Engineer: The target is a TonB-dependent receptor plug domain-containing protein from a Gemmatimonadales bacterium, and the binder is an antibody Fv.

Target: MRVRAQLAMLAGLLVLSACAASSQAGGPARDRNRITAAEMEAVNARTAMDAVRRLRSSWLRGVGGARPVVYVDNIRMGGLEVLERMAVEDISELRFMSGPDATTRYGTGHMGGAILVSTKR

Starting design: VH: QVQLVESGPEMRKPGESLKISCKTSGYNFRYYWIAWVRQLPGKGLQWMGIINPAEGETRYHPSVQGHVTMSTDSSLTTAYLQWSSLKASDTGIYYCARIEFFPSKKQESFSWGQGTLVTVSS VL: DIQLTQSPDSLAVSLGERATINCKSSQSLLNENNQKNLLAWYQHKSGQPPKLLFFWASTRASGVSDRFSGSGSGTDFTLTIDNLQAEDVALYYCQHYYNQRFNFGQGTKLEIK

Backbone model:
């Protein structure tokens, strides 16, 4: 009882403590493909570009020299310059869509993915 | 104050080339698409295409694809519409306009040039 | 490709009366993401650039008389001009701006009866 039960409890406690510590250290899982209005406010972002740079800079990297295409309320608006003129107070969220997913949804010309801007209603 | 000023009236013969211009001012040229819209005699308004000055991306209406070329010059904040070979059926009025996709955001309507009359006849 | 069909092609209305112009789209113009219809109305008088009357189907542009109203959603839209005035004689167009396309309806000629 003492040797086997204590080893099982100790191994079980260490596994649970490690998983709990990892979960608590990283906080609740957040969507790496999403920026909320609350997240943008928390970093005092002024423009959509500012928010992406501070919170999700990897979205701007692109693929093979291709940059993301920007959509606002599902309207194709252009390239990253669109984000420079959009004020955060008008935005409810930003999302990133990978190149393959954006190509499936919108067609060719999306190798760098898409950034989807949702405006406040 | 947003302003689009088009080049003056043009008279040409069929087969000649032509480049008309749309000089913009009062805003950041690279932030807004430019549309070209025409009115042919006895016809309604027809959009011809749009161009993004920031990246040079164009979209043409199928009826003018391969017949006209849109371009921009960012240093001159100017958009261009060009024919390599005019037809008599190209006679009409040609407007440029700055596109605002979200008017309520700006509280401003679309901004139009004054129009360029193009006359193509023998 | 989205087609816009206006009706009637022309109409004559007495001064002080109501003019009604309809626009039908081959596809819904409702943007599901913001719940706005991507439709504009224009007035076009000879020798002038087009004048915006409404955007989002029913939002009045600056400087447009409250005698004008825009309504409708999805595929069916209406421009109404109450208390018709002589200066309202013009061509009227609906226009969509869905998916970076800007098709105009064929136009409606409004005259005084």
């Amino acid at each position: 009882m003492r040797v086997r039960a204590q080893l099982a409890m100790l191994a079980g406690l260490l596994v649970l403590s490690a998983c709990a510590a990892s979960s608590q250290a990283g906080g609740p899982a957040r969507d790496r493909n999403r920026i909320t209005a609350a997240e943008m406010e928390a970093v005092n972002a002024r423009t959509a570009m500012d928010a992406v740079r501070r919170l999700r800079s990897s979205w701007l990297r692109g693929v093979g020299g291709a940059r993301p295409v920007v959509y606002v309320d599902n309207i194709r608006m252009g390239g990253l310059e669109v984000l420079e003129r959009m004020a955060v107070e008008d935005i409810s969220e930003l999302r990133f869509m990978s190149g393959p997913d954006a190509t499936t949804r919108y067609g060719t010309g999306h190798m760098g993915g898409a950034i989807l801007v949702s405006t406040k209603r | 104050q947003v302003q689009l000023v088009e080049s003056g009236p043009e008279m040409r013969k069929p087969g000649e080339s032509l480049k008309i211009s749309c000089k913009t001012s009062g805003y950041n040229f690279r932030y807004y698409w430019i549309a070209w819209v025409r009115q042919l005699p006895g016809k309604g308004l027809q959009w011809m295409g749009i161009i993004n000055p920031a990246e040079g991306e164009t979209r043409y209406h199928p009826s003018v694809q391969g017949h006209v070329t849109m371009s921009t010059d960012s240093s001159l904040t100017t958009a261009y519409l060009q024919w390599s070979s005019l037809k008599a059926s190209d006679t009409g009025i040609y407007y440029c306009a700055r596109i605002e996709f979200f008017p309520s955001k700006k509280q401003e309507s679309f901004s139009w040039g004054q129009g360029t009359l193009v006359t193509v006849s023998s | 490709d989205i087609q816009l069909t206006q009706s009637p092609d022309s109409l004559a209305v007495s001064l002080g009366e109501r003019a009604t112009i309809n626009c039908k789209s081959s596809q819904s113009l409702l943007n599901e993401n913001n719940q706005k219809n991507l439709l504009a109305w224009y007035q076009h008088k000879s020798g002038q650039p087009p004048k915006l009357l409404f955007f989002w189907a029913s939002t009045r542009a600056s400087g447009v008389s409250d005698r004008f109203s825009g309504s409708g959603s999805g595929t069916d839209f209406t421009l109404t001009i109450d208390n018709l005035q002589a200066e309202d004689v013009a061509l009227y167009y609906c226009q969509h701006y869905y998916n970076q396309r800007f098709n105009f309806g064929q136009g409606t000629k409004l005259e005084i009866k």

How does the antibody sit?

Analyst: All structures and binding effects here are model predictions, so experiments might show something different. Numbering is sequential along each chain.

Heavy-chain F101 and F102, in CDR-H3, cover a hydrophobic patch of target V72, I75 and M77. Heavy-chain Y31 and Y32 lie against target R85, heavy-chain N52 hydrogen-bonds to target E81, and heavy-chain E57 forms a salt bridge with target R76. The light chain meets the target mainly around D73, I75 and R76.

Engineer: What does heavy-chain F102L do?

Analyst: This mutant is more likely to bind, by the model, and becomes the baseline. Leucine keeps the phenylalanine's contacts with target V72 and M77 but leaves I75, which light-chain W56 now touches. Heavy-chain W33 also reaches target G78, although some contacts disappear, including the hydrogen bond from heavy-chain Y31 to target E84. The smaller side chain may let its neighbours settle closer.

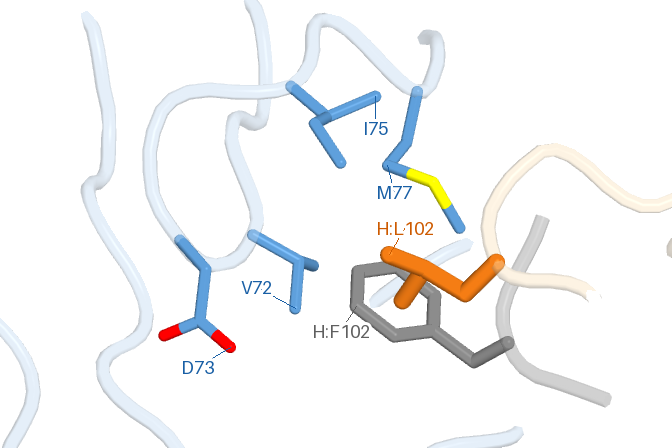
Heavy-chain F102L, with the old side chain gray, the new one orange, and target V72, D73, I75 and M77 blue. Dashes in these pictures mark polar contacts in a single prediction; some don't hold up in repeat predictions, and the text doesn't count them.

Engineer: On that baseline, what about heavy-chain Y32Q+N52K+E100Q?

Analyst: The model makes binding far less likely. In the baseline, heavy-chain Y32 hydrogen-bonds to target R85, heavy-chain E100 forms a salt bridge with that arginine, and heavy-chain N52 bonds to target E81. Disturbing this polar network could explain the drop, but the mutant has no reliable placement, so its contacts are unknown.

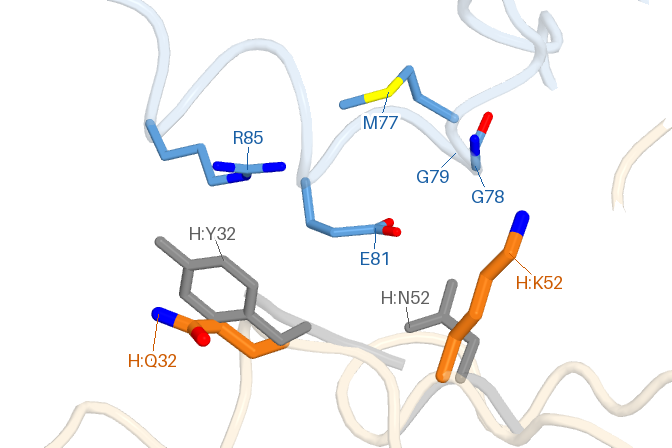
Heavy-chain N52K and Y32Q, laid onto the baseline pose, with target M77, G78, G79, E81 and R85.

Engineer: How does heavy-chain R30Q+F101Y with light-chain L38F fare?

Analyst: It is predicted to be much less likely to bind. Glutamine removes the charge that pairs heavy-chain R30 with target E84, while the other substitutions enlarge side chains resting on target M77 and I75. Lost attraction and crowding are both plausible, but the model cannot settle where this antibody sits.

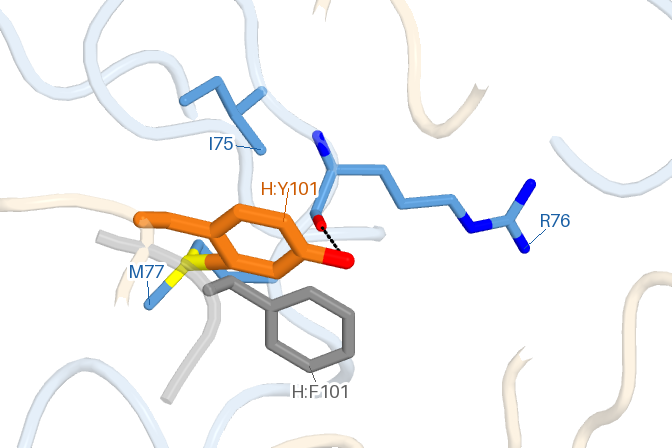
Heavy-chain F101Y beside target I75, R76 and M77.

Engineer: And heavy-chain Y32D+N52V with light-chain N33Y?

Analyst: Binding is far less likely, by the model, and no dependable complex emerges. The ring against target R85 is gone, valine cannot reproduce the hydrogen bond to target E81, and a bulky tyrosine replaces the asparagine beside target D73 and N74. Their separate effects cannot be read from this mutant.

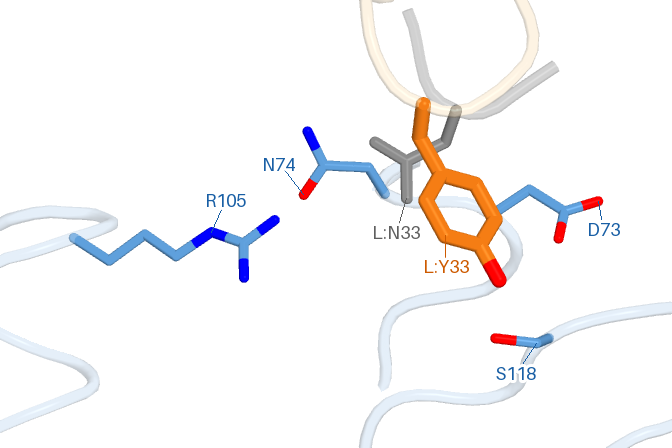
Light-chain N33Y, superimposed on the baseline pose, with target D73, N74, R105 and S118.

Engineer: What happens with heavy-chain L102F and light-chain N33G+L38Y?

Analyst: The predicted chance of binding falls sharply. Phenylalanine returns where leucine does better, glycine removes the side chain beside target D73 and N74, and tyrosine replaces the leucine against target I75. Larger rings might crowd the hydrophobic patch, though the pose is too uncertain to tell.

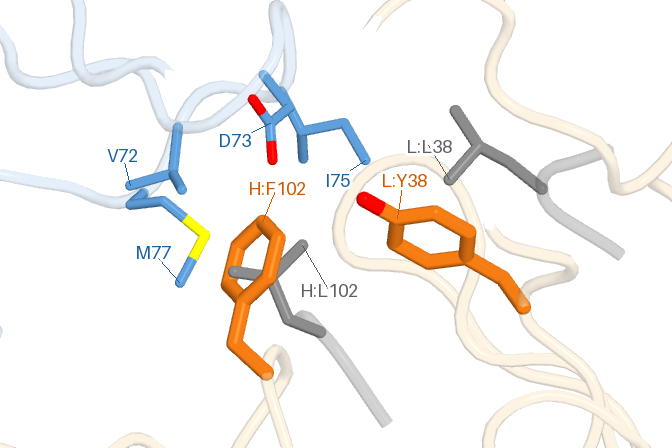
Heavy-chain L102F and light-chain L38Y near target V72, D73, I75 and M77.

Engineer: What about light-chain N31Y+N33Y+Q100Y?

Analyst: By the model, this mutant is far less likely to bind. The tyrosines keep the old contacts around target D73, N74 and R76, and light-chain Y100 adds contact with target I75 and a hydrogen bond to the target R76 backbone. Elsewhere, however, heavy-chain R30 loses its salt bridge to target E84, and light-chain L38 leaves target I75. The added bulk may shift the antibody, so that new contacts come at the expense of more useful ones.

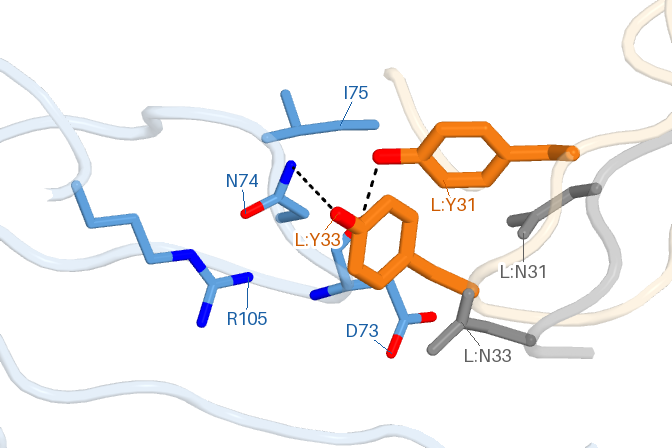
Light-chain N31Y and N33Y with target D73, N74, I75 and R105, the old binder laid onto the new pose.

Engineer: What does heavy-chain E100F do alone?

Analyst: It leaves the antibody much less likely to bind in the prediction. The salt bridge to target R85 gives way to a ring that only grazes the arginine, and heavy-chain L102 loses contact with target M77. Gains around target I75 and R76 do not compensate, which suggests that the negative charge facing R85 matters.

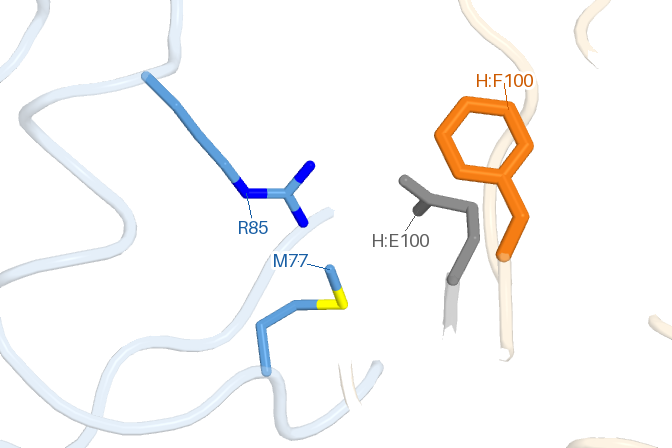
Heavy-chain E100F with target M77 and R85.

Engineer: And heavy-chain Y32F+L102V with light-chain L38R?

Analyst: The model finds binding far less likely and offers no trustworthy pose. Phenylalanine lacks the hydroxyl available for bonding to target R85, valine shortens the side chain on target V72 and M77, and arginine brings charge to a position facing hydrophobic target I75. Any of these could contribute.

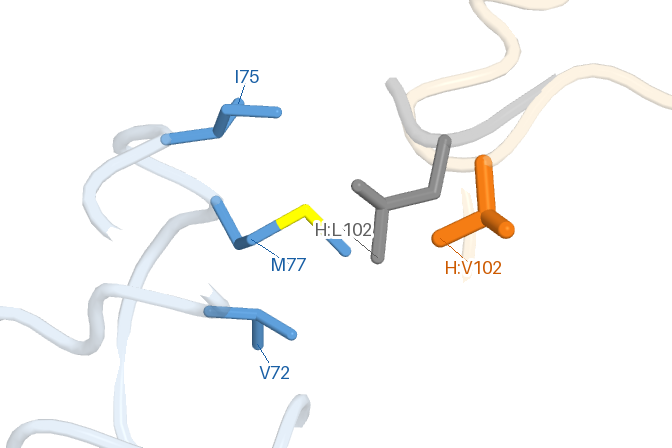
Heavy-chain L102V, placed on the baseline pose, with target V72, I75 and M77.

Engineer: How about heavy-chain L102V by itself?

Analyst: It is less likely to bind, by the model, though the drop is smaller than for the combination. Valine touches target V72 and M77 just as leucine does, so the contacts do not explain the result. Leucine's longer reach may fill the space better.

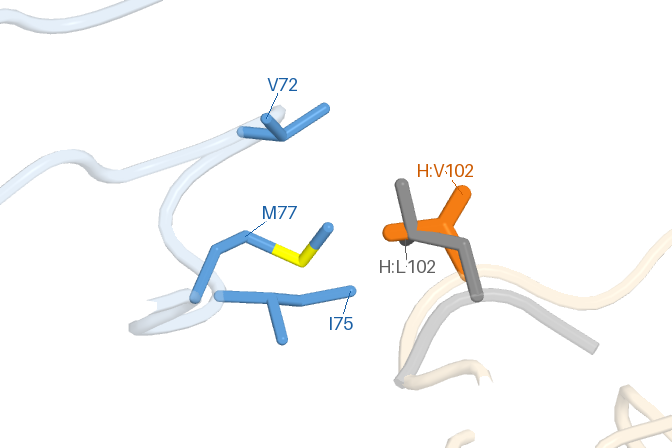
Heavy-chain L102V next to target V72, I75 and M77.

Engineer: What comes of heavy-chain Y31L+L102F with light-chain Q100L?

Analyst: Predicted binding becomes far less likely. Heavy-chain L31 keeps the backbone hydrogen bond to target R85 but trades contact with target E84 for E81. Heavy-chain F102 spreads onto target D73 and I75, while the contacts of heavy-chain W33 with target G78 and light-chain W56 with target I75 vanish, reversing the gains seen with leucine. Light-chain L100 stays against target R76. No single substitution can be blamed.

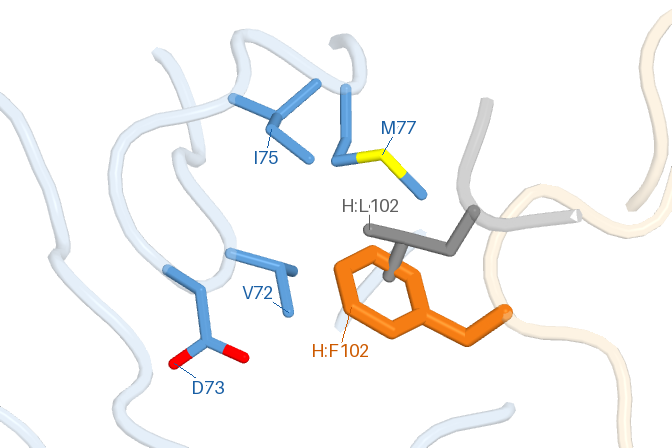
Heavy-chain L102F among target V72, D73, I75 and M77.

Engineer: What about heavy-chain E100T?

Analyst: The model rates it less likely to bind. A backbone hydrogen bond to target R85 replaces the salt bridge, and heavy-chain R30 also loses its pairing with target E84, despite new contacts from light-chain Y97. Threonine costs less than phenylalanine here, but both results point to a preference for the acidic side chain.

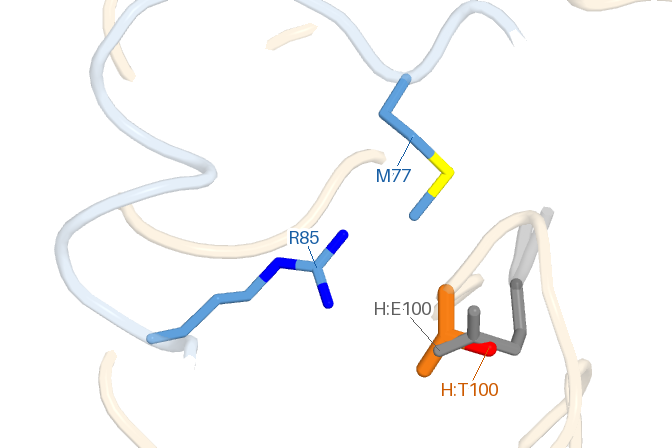
Heavy-chain E100T with target M77 and R85.

Engineer: And heavy-chain Y31G?

Analyst: That mutant is far less likely to bind, according to the model. Tyrosine lies across target E84 and R85, whereas glycine hardly reaches R85. The salt bridge from heavy-chain R30 to target E84 and the hydrogen bond from heavy-chain N52 to target E81 also go. The ring probably supplies contact surface and helps position its neighbours, and glycine may loosen the loop.

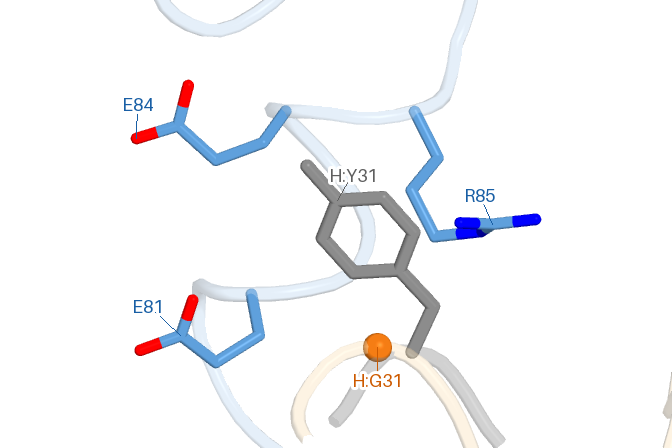
Heavy-chain Y31G beside target E81, E84 and R85.

Engineer: What does light-chain Q100L do on its own?

Analyst: Binding is more likely, by the model, so it joins heavy-chain F102L in the baseline. Leucine rests against target R76 as glutamine does, while light-chain Y97 gains contact with target I75 and a hydrogen bond to the target R76 backbone. Leucine may suit the nonpolar stem of the arginine. The earlier combination containing this substitution evidently masks its benefit.

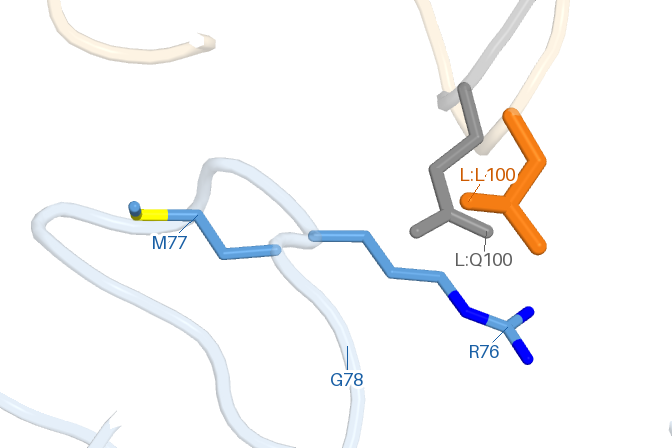
Light-chain Q100L with target R76, M77 and G78.

Engineer: From there, what about heavy-chain I99V+F101M+S104T?

Analyst: The model favors it as more likely to bind, and it becomes the baseline. Heavy-chain T104 reaches target D90 and T119, where serine has no stable contact. Heavy-chain M101 keeps the contact with target M77, and heavy-chain position 99 makes no lasting contact before or after. Heavy-chain L102 extends to target R85 and M86, and heavy-chain Y32 gains a hydrogen bond to target R85, although the new light-chain Y97 contacts are lost. Flexible methionine and threonine's extra methyl may help seat the loop, but the credit belongs to the set.

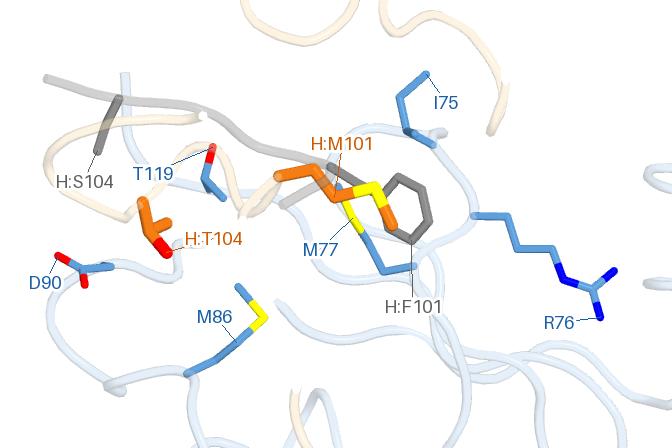
Heavy-chain F101M and S104T with target I75, R76, M77, M86, D90 and T119.

Engineer: Which design is best overall?

Analyst: The one carrying heavy-chain I99V+F101M+F102L+S104T and light-chain Q100L. By the model, it is far more likely to bind than the starting design, and its interface is predicted with confidence.

Final design: VH: QVQLVESGPEMRKPGESLKISCKTSGYNFRYYWIAWVRQLPGKGLQWMGIINPAEGETRYHPSVQGHVTMSTDSSLTTAYLQWSSLKASDTGIYYCARVEMLPTKKQESFSWGQGTLVTVSS VL: DIQLTQSPDSLAVSLGERATINCKSSQSLLNENNQKNLLAWYQHKSGQPPKLLFFWASTRASGVSDRFSGSGSGTDFTLTIDNLQAEDVALYYCQHYYNLRFNFGQGTKLEIK

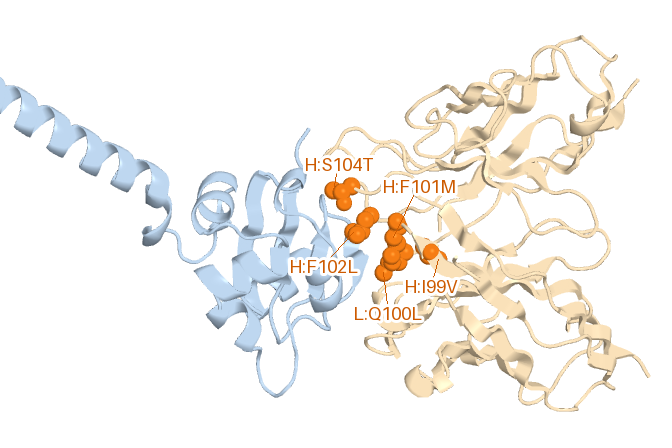
The whole final complex, with the target pale blue, the binder pale orange, and side chains that differ from the start as orange spheres.

Engineer: So what does this target want from a binder?

Analyst: The predictions favor medium-sized hydrophobic side chains over target V72, I75 and M77. Leucine does better than phenylalanine or valine at heavy-chain 102, with heavy-chain M101 and light-chain L38 completing the cover. Leucine at light-chain 100 suits target R76, and heavy-chain T104, tested only in combination, extends the interface to target D90 and T119.

Around target E81, E84 and R85, they favor complementary charges and hydrogen bonds: an acid at heavy-chain 100, arginine at heavy-chain 30, asparagine at heavy-chain 52, and tyrosines at heavy-chain 31 and 32. Of these, only heavy-chain E100 and Y31 have support from single substitutions.

The predictions argue against removing that acid or stripping heavy-chain 31 to glycine. They also disfavor loading the light-chain edge near target D73, N74 and I75 with aromatic rings, though that evidence comes from combined substitutions.